Fitting a nanobody to a Cro/CI family transcriptional regulator

How can a binder grip a surface that mixes small side chains, exposed backbone, aromatic rings and charges of both signs? That is the problem posed by this site on a Cro/CI family transcriptional regulator from Comamonadaceae. Its helices and adjoining loops offer nonpolar patches to cover, but the polar groups among them need new partners if they are shut away from water.

The target sequence: MKPSALLAYFGSQAAIARTLGCSQPSVNEWFEKDSVPEGRQYQAQLATNGELVADRPADRAAALGLSPGGAAHCLSPSVSEGAHA

The starting nanobody (VHH): EVKLVESGGGLVQPGGSLRLSCAASGSTEIPNRMGWYRQTPGKQRDLVADILKFGFPDYGDSVKGRFTISRDNTKNTVYLQMNSLKPEDTAVYYCYGYFYGGRDYWGQGTQVTVSS

Folding the sequences together gives this model.
């Protein structure tokens, strides 16, 4: 899903951040890039009982040109991002 | 017209309990998010608790472990169980509902007073 879908569902960037357990600056970065990290998309899908759907792994991997060896891709925010919370 | 109707406020002694209810009427949709904010005079409204349509409750730090939010989508109602109440919990409690696409609504507020 796109950041605009999160905003329409949750109502504010603050609500998105609280629901997903991340900082509001991180959420703002998603809107700047028009992209939601893969792990955050799965969190949103769970939180909305599938009313928002994460991009499919095959479609996402193909679009990014990733191989199966890219295991660290789309991990949780780094320690430095956590320090901003 | 969507209306939020609050009930359950009142006066209680420290250490006591209250249960707030808020029913949403006037819509066939279920709010994506419902919850409670509270306000003391001269301050902004602070989040107390909210809950999504399908669960995932969240709480303000000062009420974690004491308050429990729940909702019944068949009645379009949200509940706030407030236990171990303290004088600092004294405030006007406002029900809040958010519907998909930027439609938000506030209740009229209900007074909760915690005093001996």
């Amino acid at each position: 899903m796109k950041p605009s879908a999160l905003l329409a569902y949750f109502g504010s960037q603050a609500a998105i951040a609280r629901t997903l357990g991340c900082s509001q600056p991180s959420v703002n970065e998603w809107f700047e890039k028009d992209s939601v990290p893969e792990g955050r998309q799965y969190q949103a899908q769970l939180a909305t009982n599938g009313e928002l759907v994460a991009d499919r792994p095959a479609d996402r991997a193909a679009a990014l040109g990733l191989s199966p060896g890219g295991a660290a891709h789309c991990l949780s925010p780094s320690v430095s991002e956590g320090a901003h919370a | 017209e969507v209306k939020l109707v609050e009930s359950g406020g009142g006066l209680v002694q420290p250490g006591g309990s209250l249960r707030l209810s808020c029913a949403a009427s006037g819509s066939t949709e279920i709010p994506n998010r419902m919850g409670w904010y509270r306000q003391t005079p001269g301050k902004q409204r602070d989040l107390v608790a909210d809950i999504l349509k399908f669960g995932f409750p969240d709480y303000g730090d000062s009420v974690k472990g004491r308050f429990t939010i729940s909702r019944d989508n068949t009645k379009n109602t949200v509940y706030l169980q407030m236990n171990s109440l303290k004088p600092e919990d004294t405030a006007v409690y406002y029900c809040y509902g958010y519907f998909y696409g930027g439609r938000d609504y506030w209740g009229q507020g209900t007074q909760v007073t915690v005093s001996s």

Every structure here, and every gain, loss or tie, is computed rather than measured. Numbering runs sequentially along each chain, with no antibody scheme.

At the start, the binder's CDR1 and CDR3 loops gather around target residues A8 to G11. Its CDR2 meets the target's F10, R18 and the stretch from L46 to E51. Each variant carries binder mutations made on the running best and is compared with that design.

What does F to W at position 54 do? The variant is predicted to bind about as well as the start, which remains the running best. In CDR2, F54 lies against target T48, N49 and E51, whereas tryptophan keeps only the contact with E51. The larger ring is tolerated but brings no advantage.

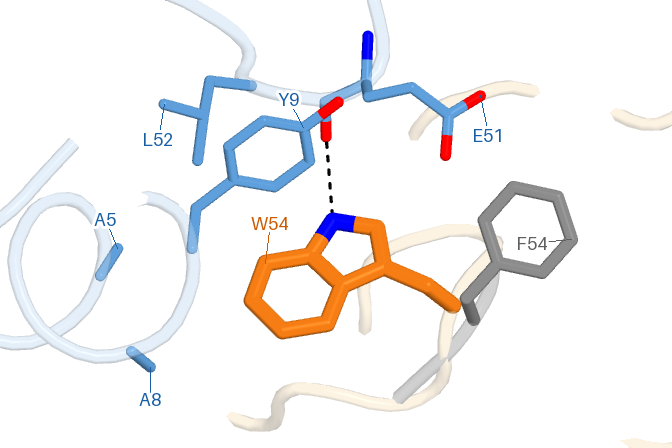
F to W at position 54, with the old binder laid onto the new pose, shows the old side chain in gray, the new in orange and target residues including Y9 and E51 in blue. The close-ups each come from a single predicted structure, whose polar contacts are dashed; the text counts only contacts that most of the models share.

How does F to W at position 56 fare? It is expected to give a far stronger binder and is carried forward. This CDR2 phenylalanine covers target L46 and A47. Tryptophan keeps that packing, reaches target T19 and hydrogen-bonds to its backbone, while binder K53 gains packing against target E51. The gain plausibly comes from a broader ring with an NH donor, which phenylalanine lacks.

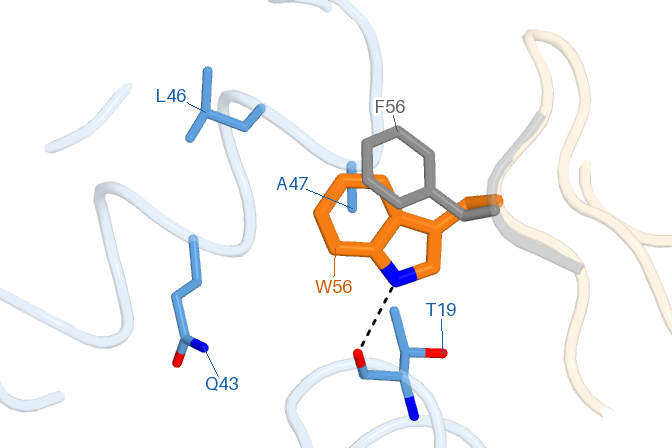
F to W at position 56, beside target T19, Q43, L46 and A47.

What follows from N to Y at position 32? By the model, the variant is far less likely to bind, and it is set aside. N32 in CDR1 rests against target Y9 and hydrogen-bonds to its backbone. The tyrosine variant has no reliable pose, so it is only an inference that the bulky ring cannot reproduce the short amide's fit.

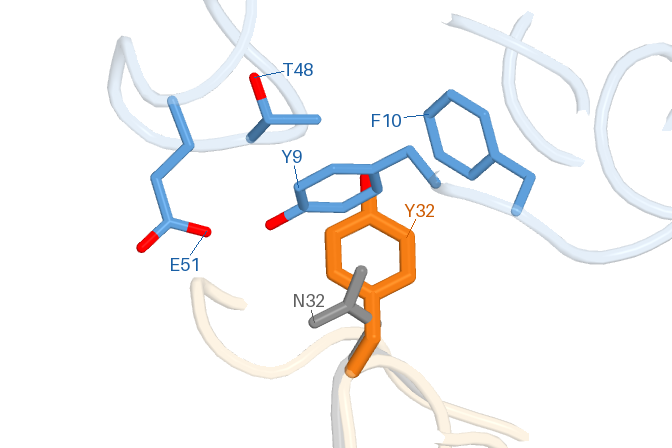
N to Y at position 32, laid onto the earlier design's pose, with target Y9, F10, T48 and E51.

What about F to L at position 54? This variant is far inferior by the score, so F54 stays. Leucine still touches target T48 and N49 but misses E51, and binder W56 loses its hydrogen bond to target T19. A smaller, nonaromatic side chain may let CDR2 settle differently, with effects beyond the mutated position.

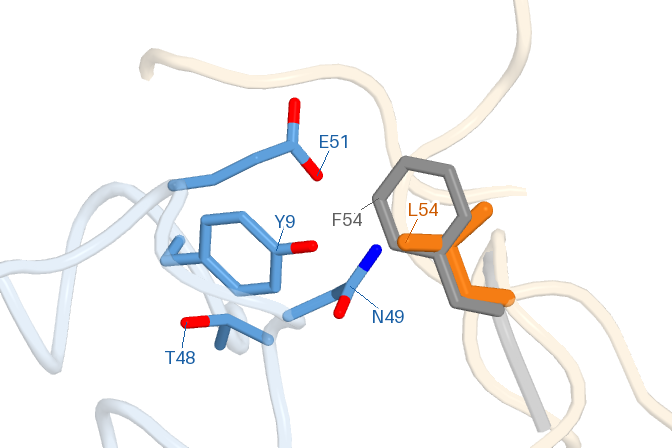
F to L at position 54, near target Y9, T48, N49 and E51.

How does the design respond to N to R at position 32? It is predicted to bind far worse, and the mutation is dropped. Asparagine bonds to the backbone of target Y9, but the arginine variant cannot be placed with confidence. Arginine can also donate hydrogen bonds, which suggests that length and geometry matter here as well as polarity.

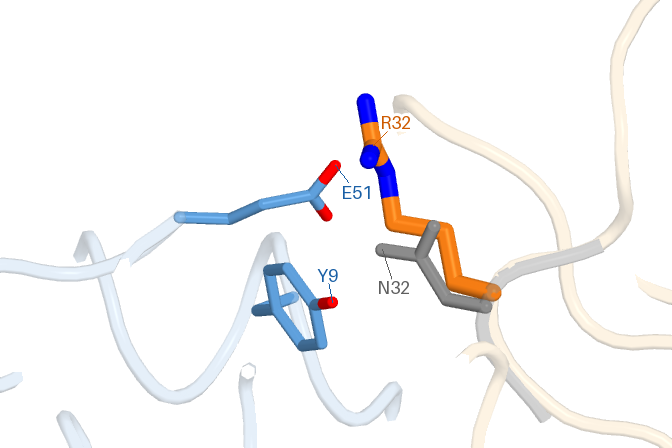
N to R at position 32, overlaid on the earlier design's pose, with target Y9 and E51.

What happens with Y to Q at position 98 together with Y to W at position 100? A far weaker binder is expected, and neither mutation is kept. Both CDR3 tyrosines lie on target A8 and Y9, and Y98 also covers target F10 and G11 and bonds to the A8 backbone. No dependable pose emerges, and the two mutations' effects cannot be separated.

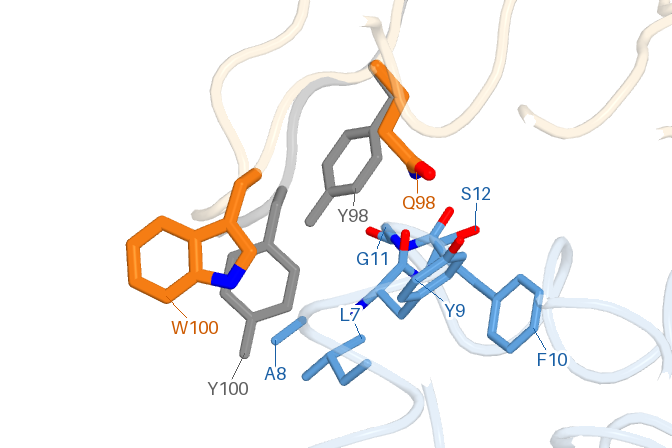
Y to Q at position 98 and Y to W at position 100, on the earlier design's pose, with target L7 through S12.

And Y to V at position 98 alone? The variant is far less likely to bind, by the model, and is discarded. Its placement is uncertain, but valine probably cannot span target A8 to G11 as tyrosine does, and it has no hydroxyl to offer the backbone.

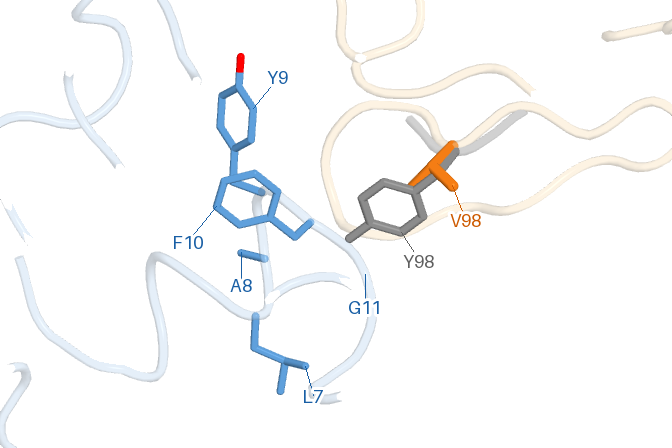
Y to V at position 98, placed on the earlier design's pose, with target L7 through G11.

What comes of pairing D to E at position 50 with G to F at position 102? The variant is predicted to bind better and becomes the running best. In CDR2, the longer E50 preserves the salt bridge to target R18. In CDR3, glycine only grazes target A8, while phenylalanine lies across L7, A8 and G11. Binder R33 also gains contact with target F10. A flat ring suits a patch with such small side chains, making the added packing a plausible cause, though neither mutation is tested alone.

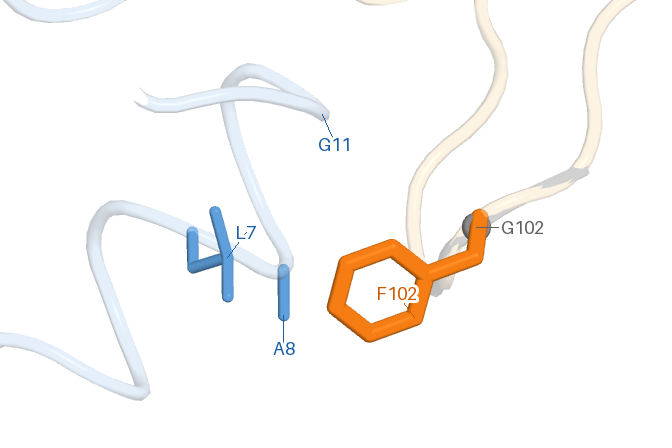
G to F at position 102, beside target L7, A8 and G11.

Where does F to Y at position 54 leave the design? It is about level by the score, and F54 is retained. Tyrosine keeps the packing with target N49 and E51 and adds a hydrogen bond to E51, but gives up T48. The gain and loss may cancel, particularly as a hydroxyl must trade away bonds to water to make a new one.

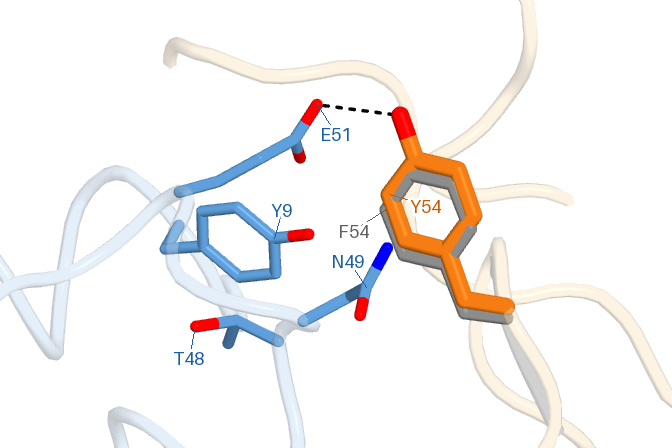
F to Y at position 54, with target Y9, T48, N49 and E51.

What is the effect of K to I at position 53 plus F to M at position 102? The variant is expected to be a far weaker binder and is not kept. In the running best, K53 of CDR2 forms a salt bridge with target E51, and F102 covers target L7, A8 and G11. The variant has no trustworthy pose. Losing the charge, the ring or both could be responsible.

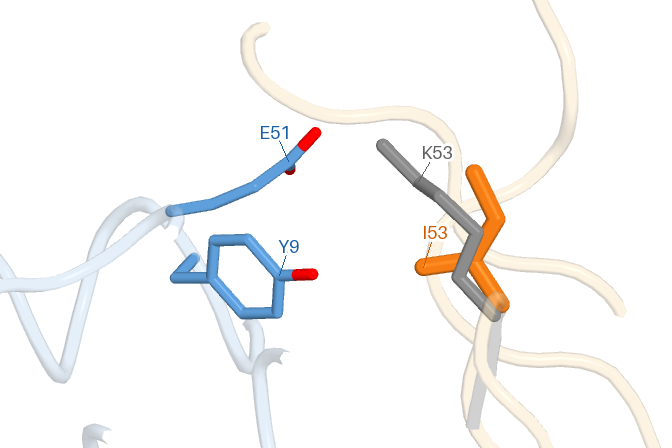
K to I at position 53, near target Y9 and E51.

What does D to Q at position 104 bring? Predicted binding is about the same, so the running best stands. Neither side chain at this CDR3 position makes lasting contact with the target, which probably explains why removing the charge matters little.

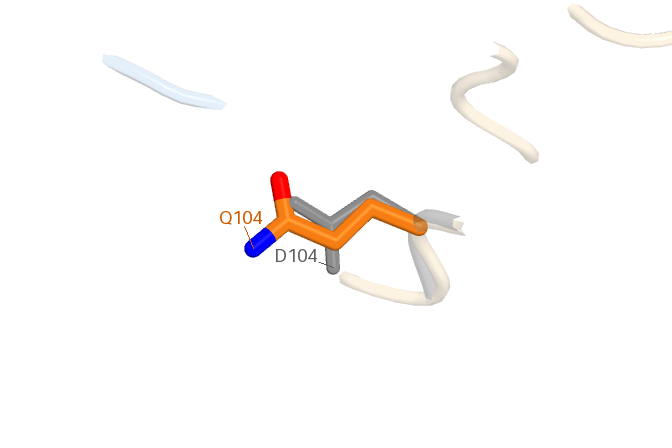
D to Q at position 104, with the old binder laid onto the new pose and no target residue close enough to draw.

How does Y to H at position 98 compare? It is far inferior by the score, and tyrosine stays. Histidine hydrogen-bonds to the target backbone at Y9 and G11 as well as A8, and still touches F10 and G11. However, it loses the packing against A8 and Y9. Binder R33 also loses its packing with target F10, and binder W56 its bond to target T19. Extra hydrogen bonds apparently cannot replace the larger ring's fit.

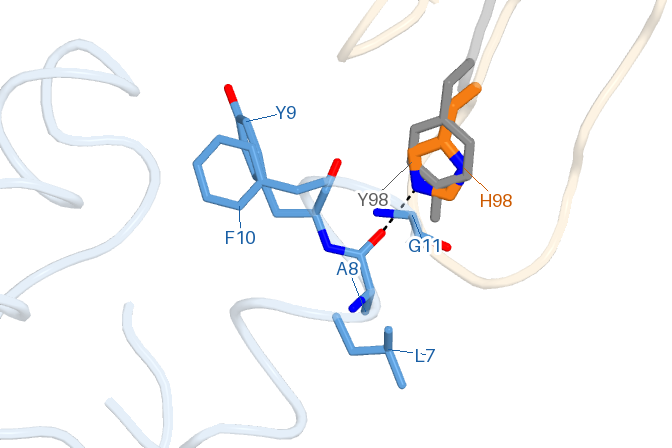
Y to H at position 98, beside target L7 through G11.

What happens on changing D to M at position 58? The variant is predicted to bind better and takes over as the running best. This CDR2 aspartate forms a salt bridge with target R18, whereas methionine lies against R18 and T19. Arginine has a hydrocarbon stem that a flexible nonpolar side chain can cover. With binder E50 already pairing with the charge, that packing may be worth more than another acid.

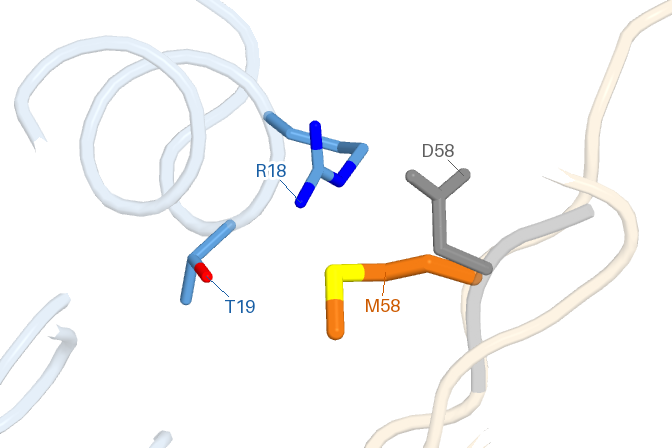
D to M at position 58, with target R18 and T19.

How does Y to A at position 98 turn out? By the model, binding is far less likely, and the mutation is left behind. The variant cannot be positioned reliably. A lone methyl group presumably leaves a gap where tyrosine covers target A8 to G11, and it cannot hydrogen-bond to the backbone there.

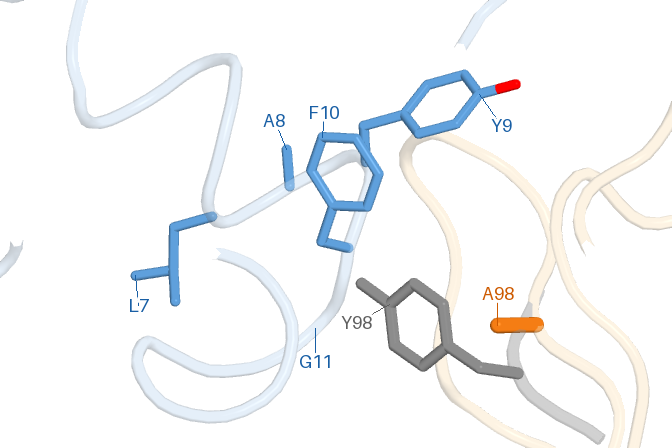
Y to A at position 98, laid onto the earlier design's pose, with target L7 through G11.

What about Y to M at position 98 combined with G to Y at position 101? The variant is predicted to bind far worse, and both mutations are dropped. In the running best, Y98 and the backbone of G101 both hydrogen-bond to the backbone of target A8. Methionine lacks the hydroxyl, and a ring at 101 might obstruct CDR3's close approach, but with the pose unresolved and the mutations paired, neither can be singled out.

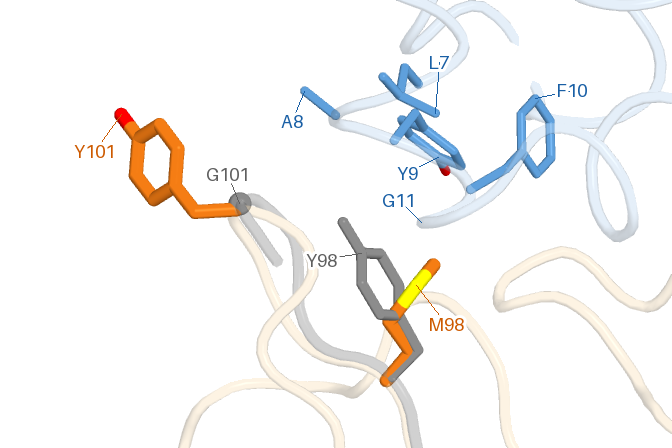
Y to M at position 98 and G to Y at position 101, on the earlier design's pose, with target L7 through G11.

What results from Y to R at position 98? This is expected to be a far weaker binder, so Y98 remains. No convincing pose shows what arginine does in place of tyrosine. A flexible, charged chain is probably a poor match for the uncharged target surface from A8 to G11.

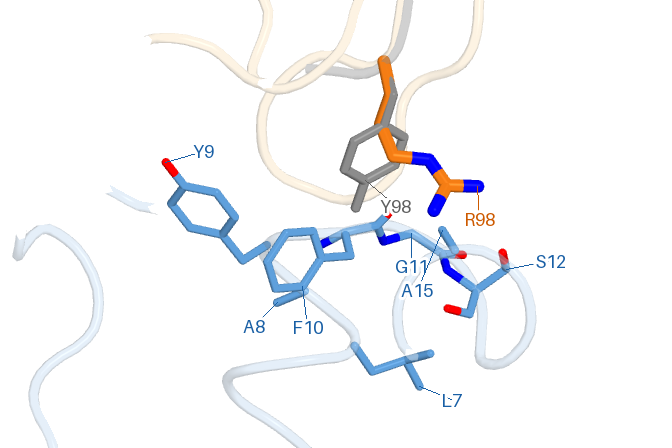
Y to R at position 98, overlaid on the earlier design's pose, with target L7 through S12 and A15.

The best design overall carries F to W at position 56, D to E at position 50, G to F at position 102 and D to M at position 58. It is predicted to bind far better than the start, and its interface is modelled with confidence.

Its sequence: EVKLVESGGGLVQPGGSLRLSCAASGSTEIPNRMGWYRQTPGKQRDLVAEILKFGWPMYGDSVKGRFTISRDNTKNTVYLQMNSLKPEDTAVYYCYGYFYGFRDYWGQGTQVTVSS

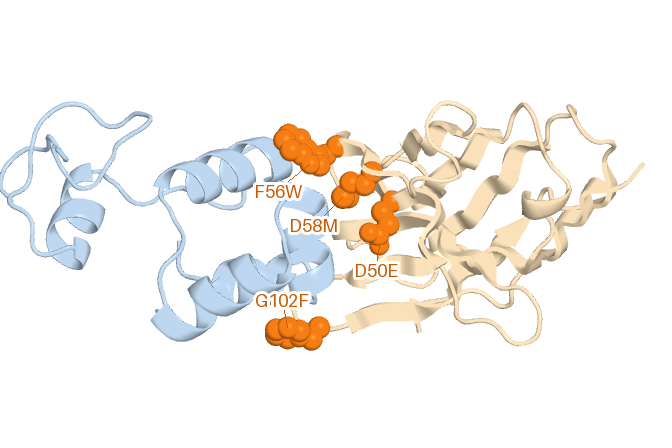
The whole final complex, with the target pale blue, the binder pale orange and side chains that differ from the start as orange spheres.

For this target, the predictions favor a binder that combines broad packing with hydrogen bonds to exposed backbone. Over target L7 to G11, that means tyrosine at binder position 98 and a short amide at 32, since every variant that replaces either is predicted to bind far worse. Binder Y100, G101 and F102 complete this patch with rings and a close backbone approach, although their separate contributions are untested.

In CDR2, the predictions favor tryptophan at 56, linking target L46 and A47 to the T19 backbone, and an aromatic ring at 54 that reaches target E51, with F, Y and W about equal. Target R18 appears best served by an acid at binder position 50 and a nonpolar methionine at 58, while target E51 keeps a positive partner in binder K53. The changes to avoid are long or bulky residues at 32, leucine at 54, removing K53 and F102 together, and giving up the tyrosine at 98, even in exchange for more hydrogen bonds.